# A nanobody against a clostridial plasmid stabilization protein

The target is a plasmid stabilization system protein from Clostridia, possibly a single domain of it. Its site combines a strand near the amino terminus, two helices and adjoining loop residues.

Target sequence: MKIIFSKQALKFLSLQDAKTAKRIIDAIENNLSEKPFKGDIKVLKGREELRLRVGNIRVIFTVKGNEVHILTIGYRGDVYK

Starting nanobody: QVQLQESGGGLVQAGGSLRLSCAASERTDSINTMGWFRQGPGKEREFAAAIIWLIGRTYYADSVKGRFTISRDNDKNTVYLQMNSLKPDDTAVYYCAAADQIIVGGRFYESDADYWGQGTQVTVSS

Predicted complex (target, then binder):
Amino acid sequence: MKIIFSKQALKFLSLQDAKTAKRIIDAIENNLSEKPFKGDIKVLKGREELRLRVGNIRVIFTVKGNEVHILTIGYRGDVYK
Amino acid sequence: QVQLQESGGGLVQAGGSLRLSCAASERTDSINTMGWFRQGPGKEREFAAAIIWLIGRTYYADSVKGRFTISRDNDKNTVYLQMNSLKPDDTAVYYCAAADQIIVGGRFYESDADYWGQGTQVTVSS
């Protein structure tokens, strides 16, 4: 699976310290790089979007063919969608 | 506009070593992955190595794994490619490339690169 980060996702990661960014990127790579996907994943109600939980971080993504599109990365208290 | 400048290419005997450098004119939010591609005589340009700038994670093509090491200097907007145990098959023009994406889980494709250097020749003699 090719993983593509939105502008919001790239910006969020750039604002984290290196350890936090690494933890999030590691989780995305380890859980979303091949099917079947791993980790704490839920389908969001009324949407084609999926949510991967990484501790207090939420990763919102979609799947388009052989691509995983990371739409939004945020903290538990800030994430909806 | 980001410009990439390669250096360190040359002629080396098989079994030898060479270190390439690639300096970016500026470090911006528009560079999240840097890496190296190479094009041998009569071949298509292929991925060699990449590094995710923010976290320092590296990826290598199977053909160079264990012999090549990509690294970065956080302070100088520069990546390096240390090439050890060189073989005649490593003869190529080596291109520095950079992308605005974080490239994980797969190959860094030519179409993913937003910036390219002019290339530096590496020739490995038998």
């Amino acid at each position: 699976m090719k993983i593509i980060f939105s502008k919001q996702a790239l910006k969020f990661l750039s604002l984290q310290d290196a350890k936090t960014a690494k933890r999030i990127i590691d989780a995305i790579e380890n859980n979303l790089s091949e099917k079947p996907f791993k980790g704490d994943i839920k389908v969001l109600k009324g949407r084609e979007e999926l949510r991967l939980r990484v501790g207090n971080i939420r990763v919102i993504f979609t799947v388009k063919g052989n691509e995983v599109h990371i739409l939004t990365i945020g903290y538990r208290g800030d994430v909806y969608k | 506009q980001v410009q990439l400048q390669e250096s360190g290419g040359g002629l080396v005997q098989a079994g030898g070593s060479l270190r390439l450098s690639c300096a970016a004119s500026e470090r911006t939010d528009s560079i999240n992955t840097m890496g190296w591609f190479r094009q041998g005589p009569g071949k298509e340009r292929e991925f060699a190595a990449a590094i995710i700038w923010l976290i320092g994670r590296t990826y290598y093509a199977d053909s160079v794994k264990g012999r090549f090491t990509i690294s970065r200097d956080n302070d100088k907007n520069t990546v390096y490619l240390q090439m050890n145990s060189l073989k005649p098959d490593d003869t190529a023009v080596y291109y520095c490339a950079a992308a605005d994406q974080i490239i994980v889980g797969g190959r860094f494709y030519e179409s993913d690169a937003d910036y390219w250097g002019q290339g530096t020749q590496v020739t490995v003699s038998s």

Numbering is sequential along each chain, not by an antibody scheme. Every structure and outcome here comes from computation, and no affinity has been measured. Each mutant is built on, and compared with, the baseline: the best design so far. Substitutions always refer to the binder.

## The target's strand and the helix facing CDR2

D112N alters a CDR3 aspartate that forms a salt bridge with the target's Lys2. The mutant scores below the baseline. Asn112 hardly reaches the lysine, and since it is nearly the same size as aspartate, the lost charge is the likely cause.

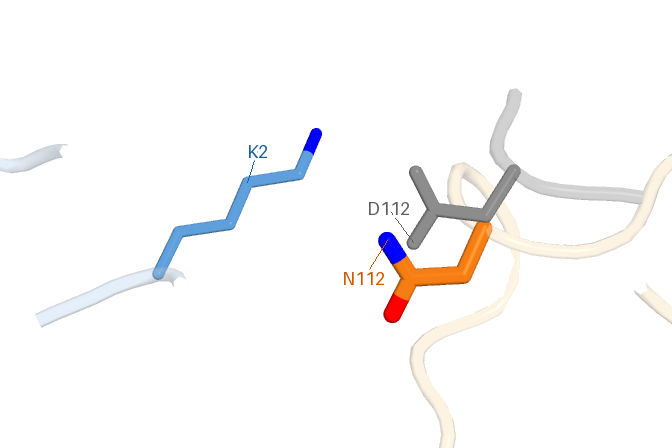
D112N beside the target's Lys2, with the old side chain gray, the new one orange and target residues blue. These views use one predicted model apiece and draw its polar contacts as dashes; the discussion ignores those that don't recur across predictions.

Q101I replaces a CDR3 glutamine that lies against the target's Ile4 and Phe5 and hydrogen-bonds to the Phe5 backbone. A large loss of affinity is predicted. The model finds no reliable pose, perhaps because isoleucine's side chain offers the strand no polar partner.

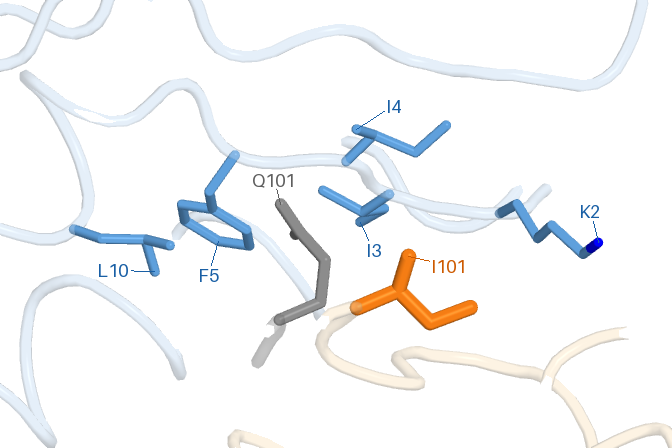
Q101I with the target's Lys2, Ile3, Ile4, Phe5 and Leu10.

In D29Y+I55T, the binder's Asp29 (CDR1) starts out grazing the target's Lys11, while its Ile55 (CDR2) rests on Ala21, Lys22 and Ile25. The pair scores about level with the baseline and is not adopted. Tyr29 makes no lasting contact, and Thr55 retains only Lys22. Position 55 apparently tolerates a smaller branched residue, unless the substitutions offset each other.

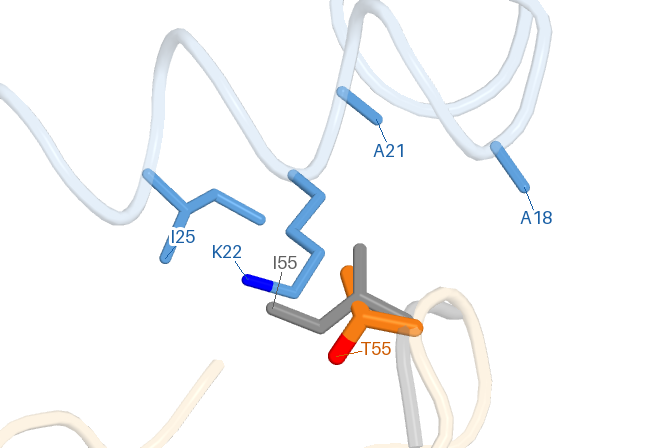
I55T with the target's Ala18, Ala21, Lys22 and Ile25.

Y59R+R107K changes CDR2's Tyr59, which hydrogen-bonds to the target's Glu29, and CDR3's Arg107, which has no stable contact. This mutant is expected to enhance affinity, and both substitutions enter the baseline. Arg59 forms a salt bridge with Glu29, whereas Lys107 stays unengaged. The new charge pair is the plausible explanation, though neither substitution is tested alone.

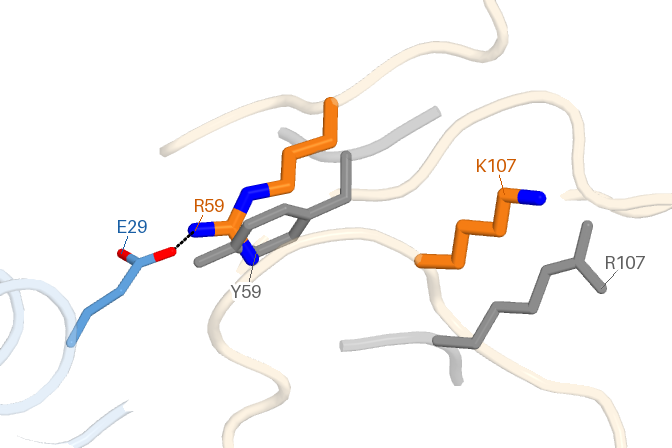
Y59R+R107K with the target's Glu29.

## The hydrophobic patch and its acidic rim

I102W enlarges a CDR3 residue nestled among the target's Phe5, Leu10 and Ile25. It scores far below the baseline, with no dependable pose. Tryptophan is hydrophobic too, but its rigid double ring probably cannot fit this space between strand and helices.

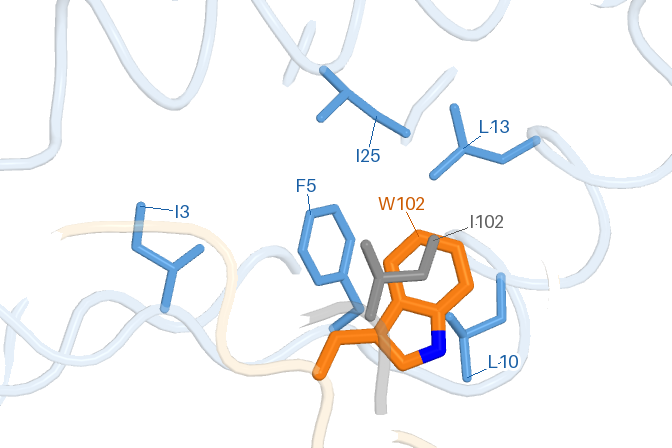
I102W with the target's Ile3, Phe5, Leu10, Leu13 and Ile25.

The binder's Arg57, in CDR2, forms salt bridges with the target's Asp26 and Glu29 while sitting near the like-charged Lys22. R57F is expected to reduce affinity sharply. No pose can be assigned with confidence. Presumably, relieving repulsion from the lysine counts for much less than giving up the acidic partners.

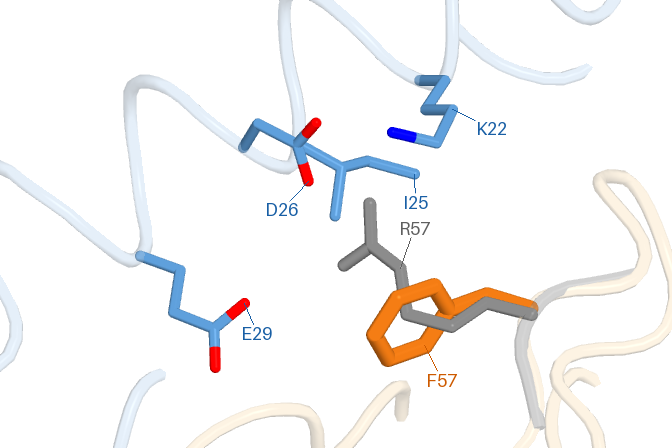
R57F laid onto the baseline pose, with the target's Lys22, Ile25, Asp26 and Glu29.

N32G+G105K combines substitutions at CDR1's Asn32, which brushes the target's Leu10, and CDR3's Gly105, whose backbone hydrogen-bonds to Glu29. The result falls well below the baseline. Gly32 still skims Leu10, but Lys105 trades the hydrogen bond for packing against Met1, Ile3 and Ser33.

Nearby, the binder's Gln101 loses its bond to Phe5 and Val104 leaves Ile3. A new salt bridge from binder Asp100 to target Lys7 and a backbone bond from Ile102 to Phe5 do not compensate. A side chain at 105 may disturb the loop, although N32G could contribute.

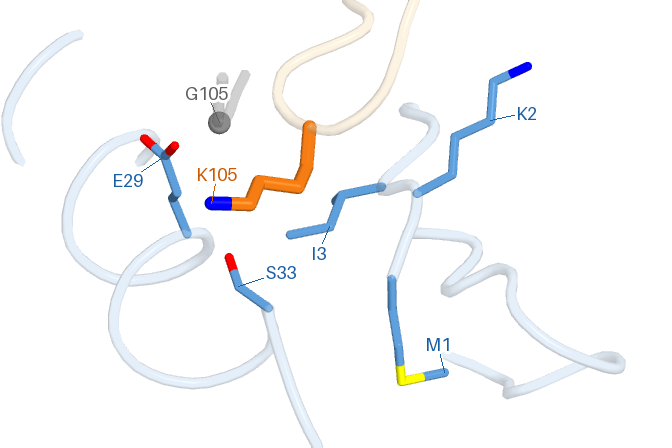
G105K with the target's Met1, Lys2, Ile3, Glu29 and Ser33.

I102S+V104I varies Ile102 on the hydrophobic patch together with its CDR3 neighbor Val104, which contacts the target's Ile3, Phe5 and Glu29. Predicted affinity drops steeply. Ser102 packs only against Leu10, and Ile104 against Ile3 and Phe5, while their backbones bond to Phe5 and Ile3, respectively.

The pose also moves: the binder's Leu54 exchanges Leu13 for Leu10, and Ile55 slides from Ala21 and Lys22 toward Phe5 and Leu10. Serine may leave the patch underfilled, but the effects of the pair cannot be separated.

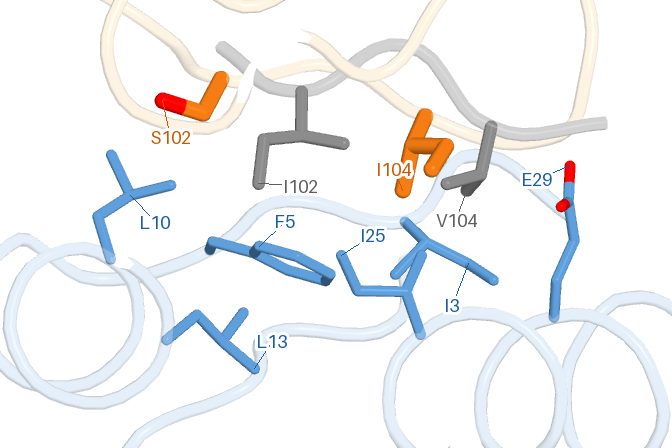
I102S+V104I with the target's Ile3, Phe5, Leu10, Leu13, Ile25 and Glu29.

## Between the helices and along the strand

L54E puts an acid in place of the CDR2 leucine lying against the target's Leu13, Ser14 and Ala21. This scores far below the baseline. Glu54 makes only glancing contact with Ala18. The packing is gone, and a carboxylate is probably ill suited to the end of a helix where backbone carbonyl oxygens are exposed.

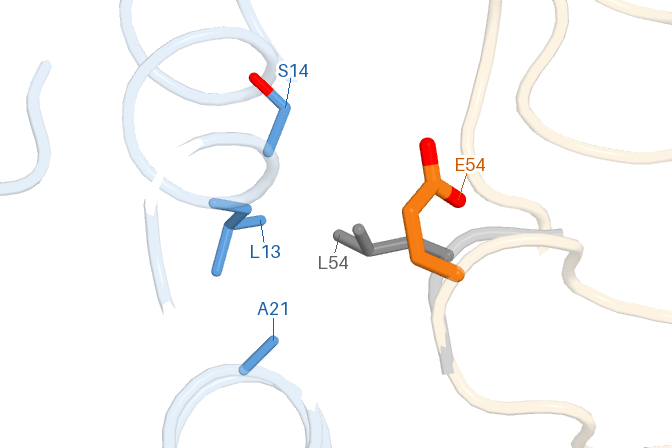
L54E with the target's Leu13, Ser14 and Ala21.

R59Y+Q101D restores tyrosine where the binder's Arg59 pairs with the target's Glu29, and shortens Gln101, the partner of Ile4 and Phe5. The combination is expected to reduce affinity. Tyr59 scarcely contacts Glu29. Asp101 loses Ile4 but still packs against Phe5 and bonds to its backbone. The missing salt bridge might account for the decline, so the cost of aspartate itself is uncertain.

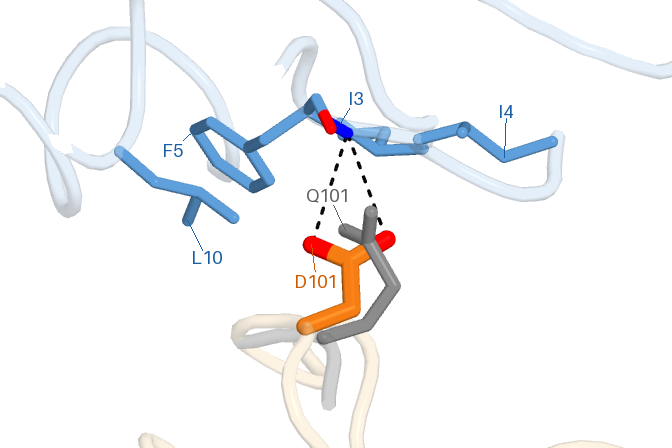
Q101D with the target's Ile3, Ile4, Phe5 and Leu10.

I55F+I102V enlarges one binder isoleucine and trims another. Ile55 covers the target's Ala21, Lys22 and Ile25, and Ile102 covers Phe5, Leu10 and Ile25. The mutant lands far below the baseline. Phe55 reaches Leu10, Leu13 and Ile25, while Val102 loses Ile25.

The binder shifts, making new strand contacts through Ile103 and Val104 but separating Leu54 from Leu13 and Gln101 from Ile4. Redistributing hydrophobic bulk seems to spoil the fit, though neither substitution can be singled out.

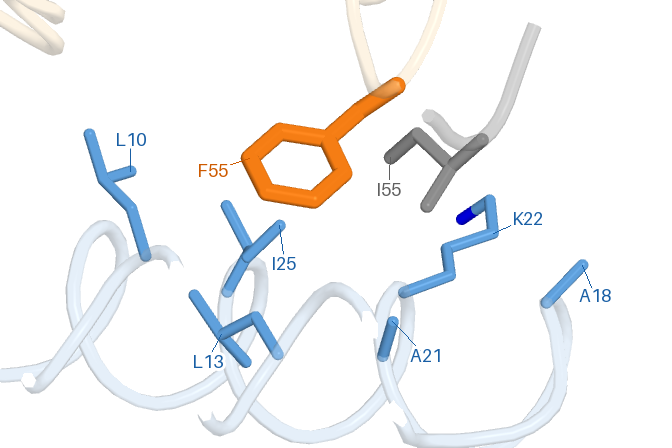
I55F with the target's Leu10, Leu13, Ala18, Ala21, Lys22 and Ile25.

Q101W places an aromatic residue where the binder's glutamine packs along Ile4 and Phe5 and bonds to the target backbone. It is expected to reduce affinity greatly, and its pose is unresolved. Although tryptophan can donate a hydrogen bond, its ring is likely too bulky to reproduce glutamine's geometry.

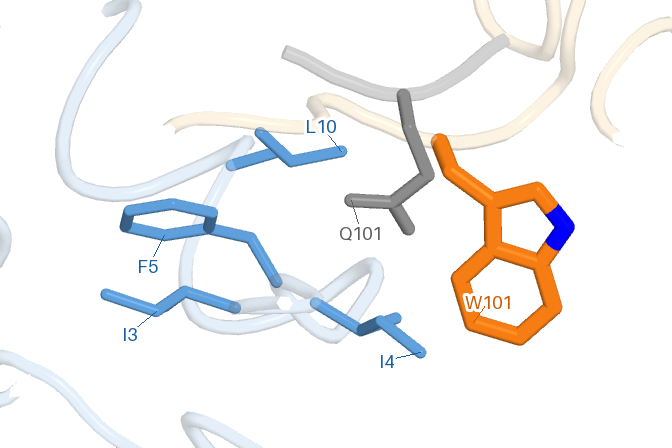
Q101W with the target's Ile3, Ile4, Phe5 and Leu10.

Q101R gives the same strand-contacting position a longer, positively charged side chain. The score is far below the baseline's. Arg101 merely brushes the target's Ile4 and Leu10, and the bond to Phe5 disappears. The binder's Ile103 gains contact with Lys2 and Val104 a backbone bond to Ile3, without making up the loss. Of the residues tried at 101, only glutamine and aspartate are modelled with the Phe5 bond, suggesting that modest size and polarity both matter.

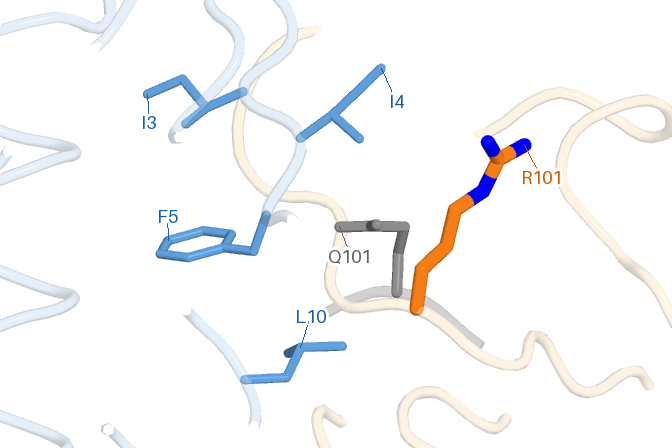
Q101R with the target's Ile3, Ile4, Phe5 and Leu10.

## The helical face opposite CDR2

R57W replaces the binder arginine that bridges the target's Asp26 and Glu29. Here the model expects much weaker binding. Trp57 makes only marginal contact with Ile25, Asp26 and Glu29. Taken with phenylalanine, this suggests that aromatic surface cannot stand in for positive charge at the acidic rim.

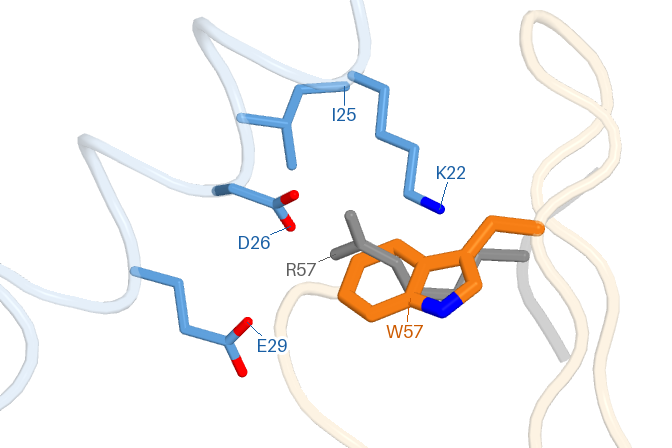
R57W with the target's Lys22, Ile25, Asp26 and Glu29.

L54K introduces a basic residue where the binder's leucine meets the target's Leu13, Ser14 and Ala21. It scores above the baseline and is carried forward. Lys54 gives up Leu13 but still packs against Ser14 and Ala21, and adds hydrogen bonds to the backbones of Ser14 and Gln16. Its hydrocarbon stem probably does part of leucine's job while its amino group caps the carbonyls at the helix end, which glutamate cannot do.

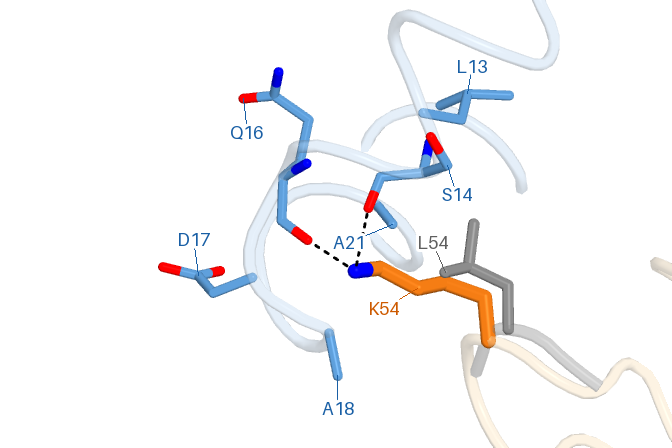
L54K with the target's Leu13, Ser14, Gln16, Asp17, Ala18 and Ala21.

N32Y+K54R changes the binder's Asn32, at the fringe of the target's Leu10, and Lys54, with its packing and its bonds to Ser14 and Gln16. This pair is expected to reduce affinity substantially. Tyr32 now rests on Leu10, but Arg54 keeps only the Gln16 bond, and the binder's Gly105 loses its bond to Glu29. Arginine's broad tip may fit the helix end poorly, or tyrosine may displace the binder; the mutant does not distinguish these explanations.

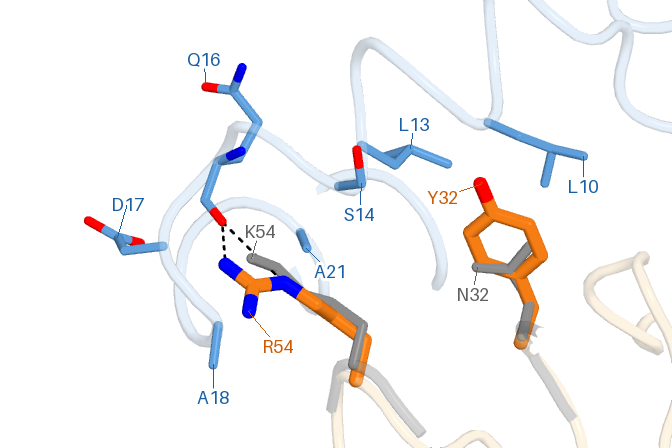
N32Y+K54R with the target's Leu10, Leu13, Ser14, Gln16, Asp17, Ala18 and Ala21.

## What the site asks of a binder

The best design is L54K+Y59R+R107K, which scores far above the starting nanobody and has a confidently predicted interface.

Best design: QVQLQESGGGLVQAGGSLRLSCAASERTDSINTMGWFRQGPGKEREFAAAIIWKIGRTRYADSVKGRFTISRDNDKNTVYLQMNSLKPDDTAVYYCAAADQIIVGGKFYESDADYWGQGTQVTVSS

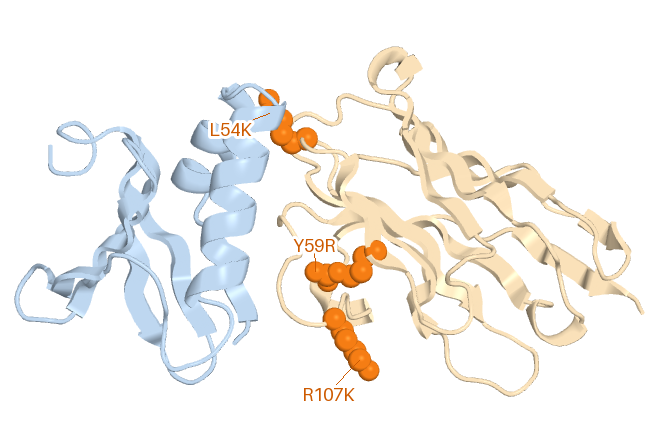
The whole complex, with the target pale blue, the binder pale orange and side chains that differ from the start shown as orange spheres.

In CDR2, the predictions favor arginines at 57 and 59 facing the target's Asp26 and Glu29, and lysine at 54, combining packing with backbone bonds to Ser14 and Gln16. A branched residue at 55 lies along the helix, with some apparent latitude in size.

In CDR3, they favor glutamine at 101 for the target's Phe5 backbone, and isoleucine at 102 for the patch of Phe5, Leu10 and Ile25. Val104 and Gly105 are best left in place against the strand and Glu29, and Asp112 supplies the negative charge opposite Lys2. Position 107 has no evident role in the contact.

The predictions disfavor aromatics at 57, glutamate at 54, tryptophan at 102, and isoleucine, tryptophan or arginine at 101. They also caution against combinations that shift the pose or break the existing hydrogen bonds, since the contacts gained in exchange do not repay the loss in these mutants.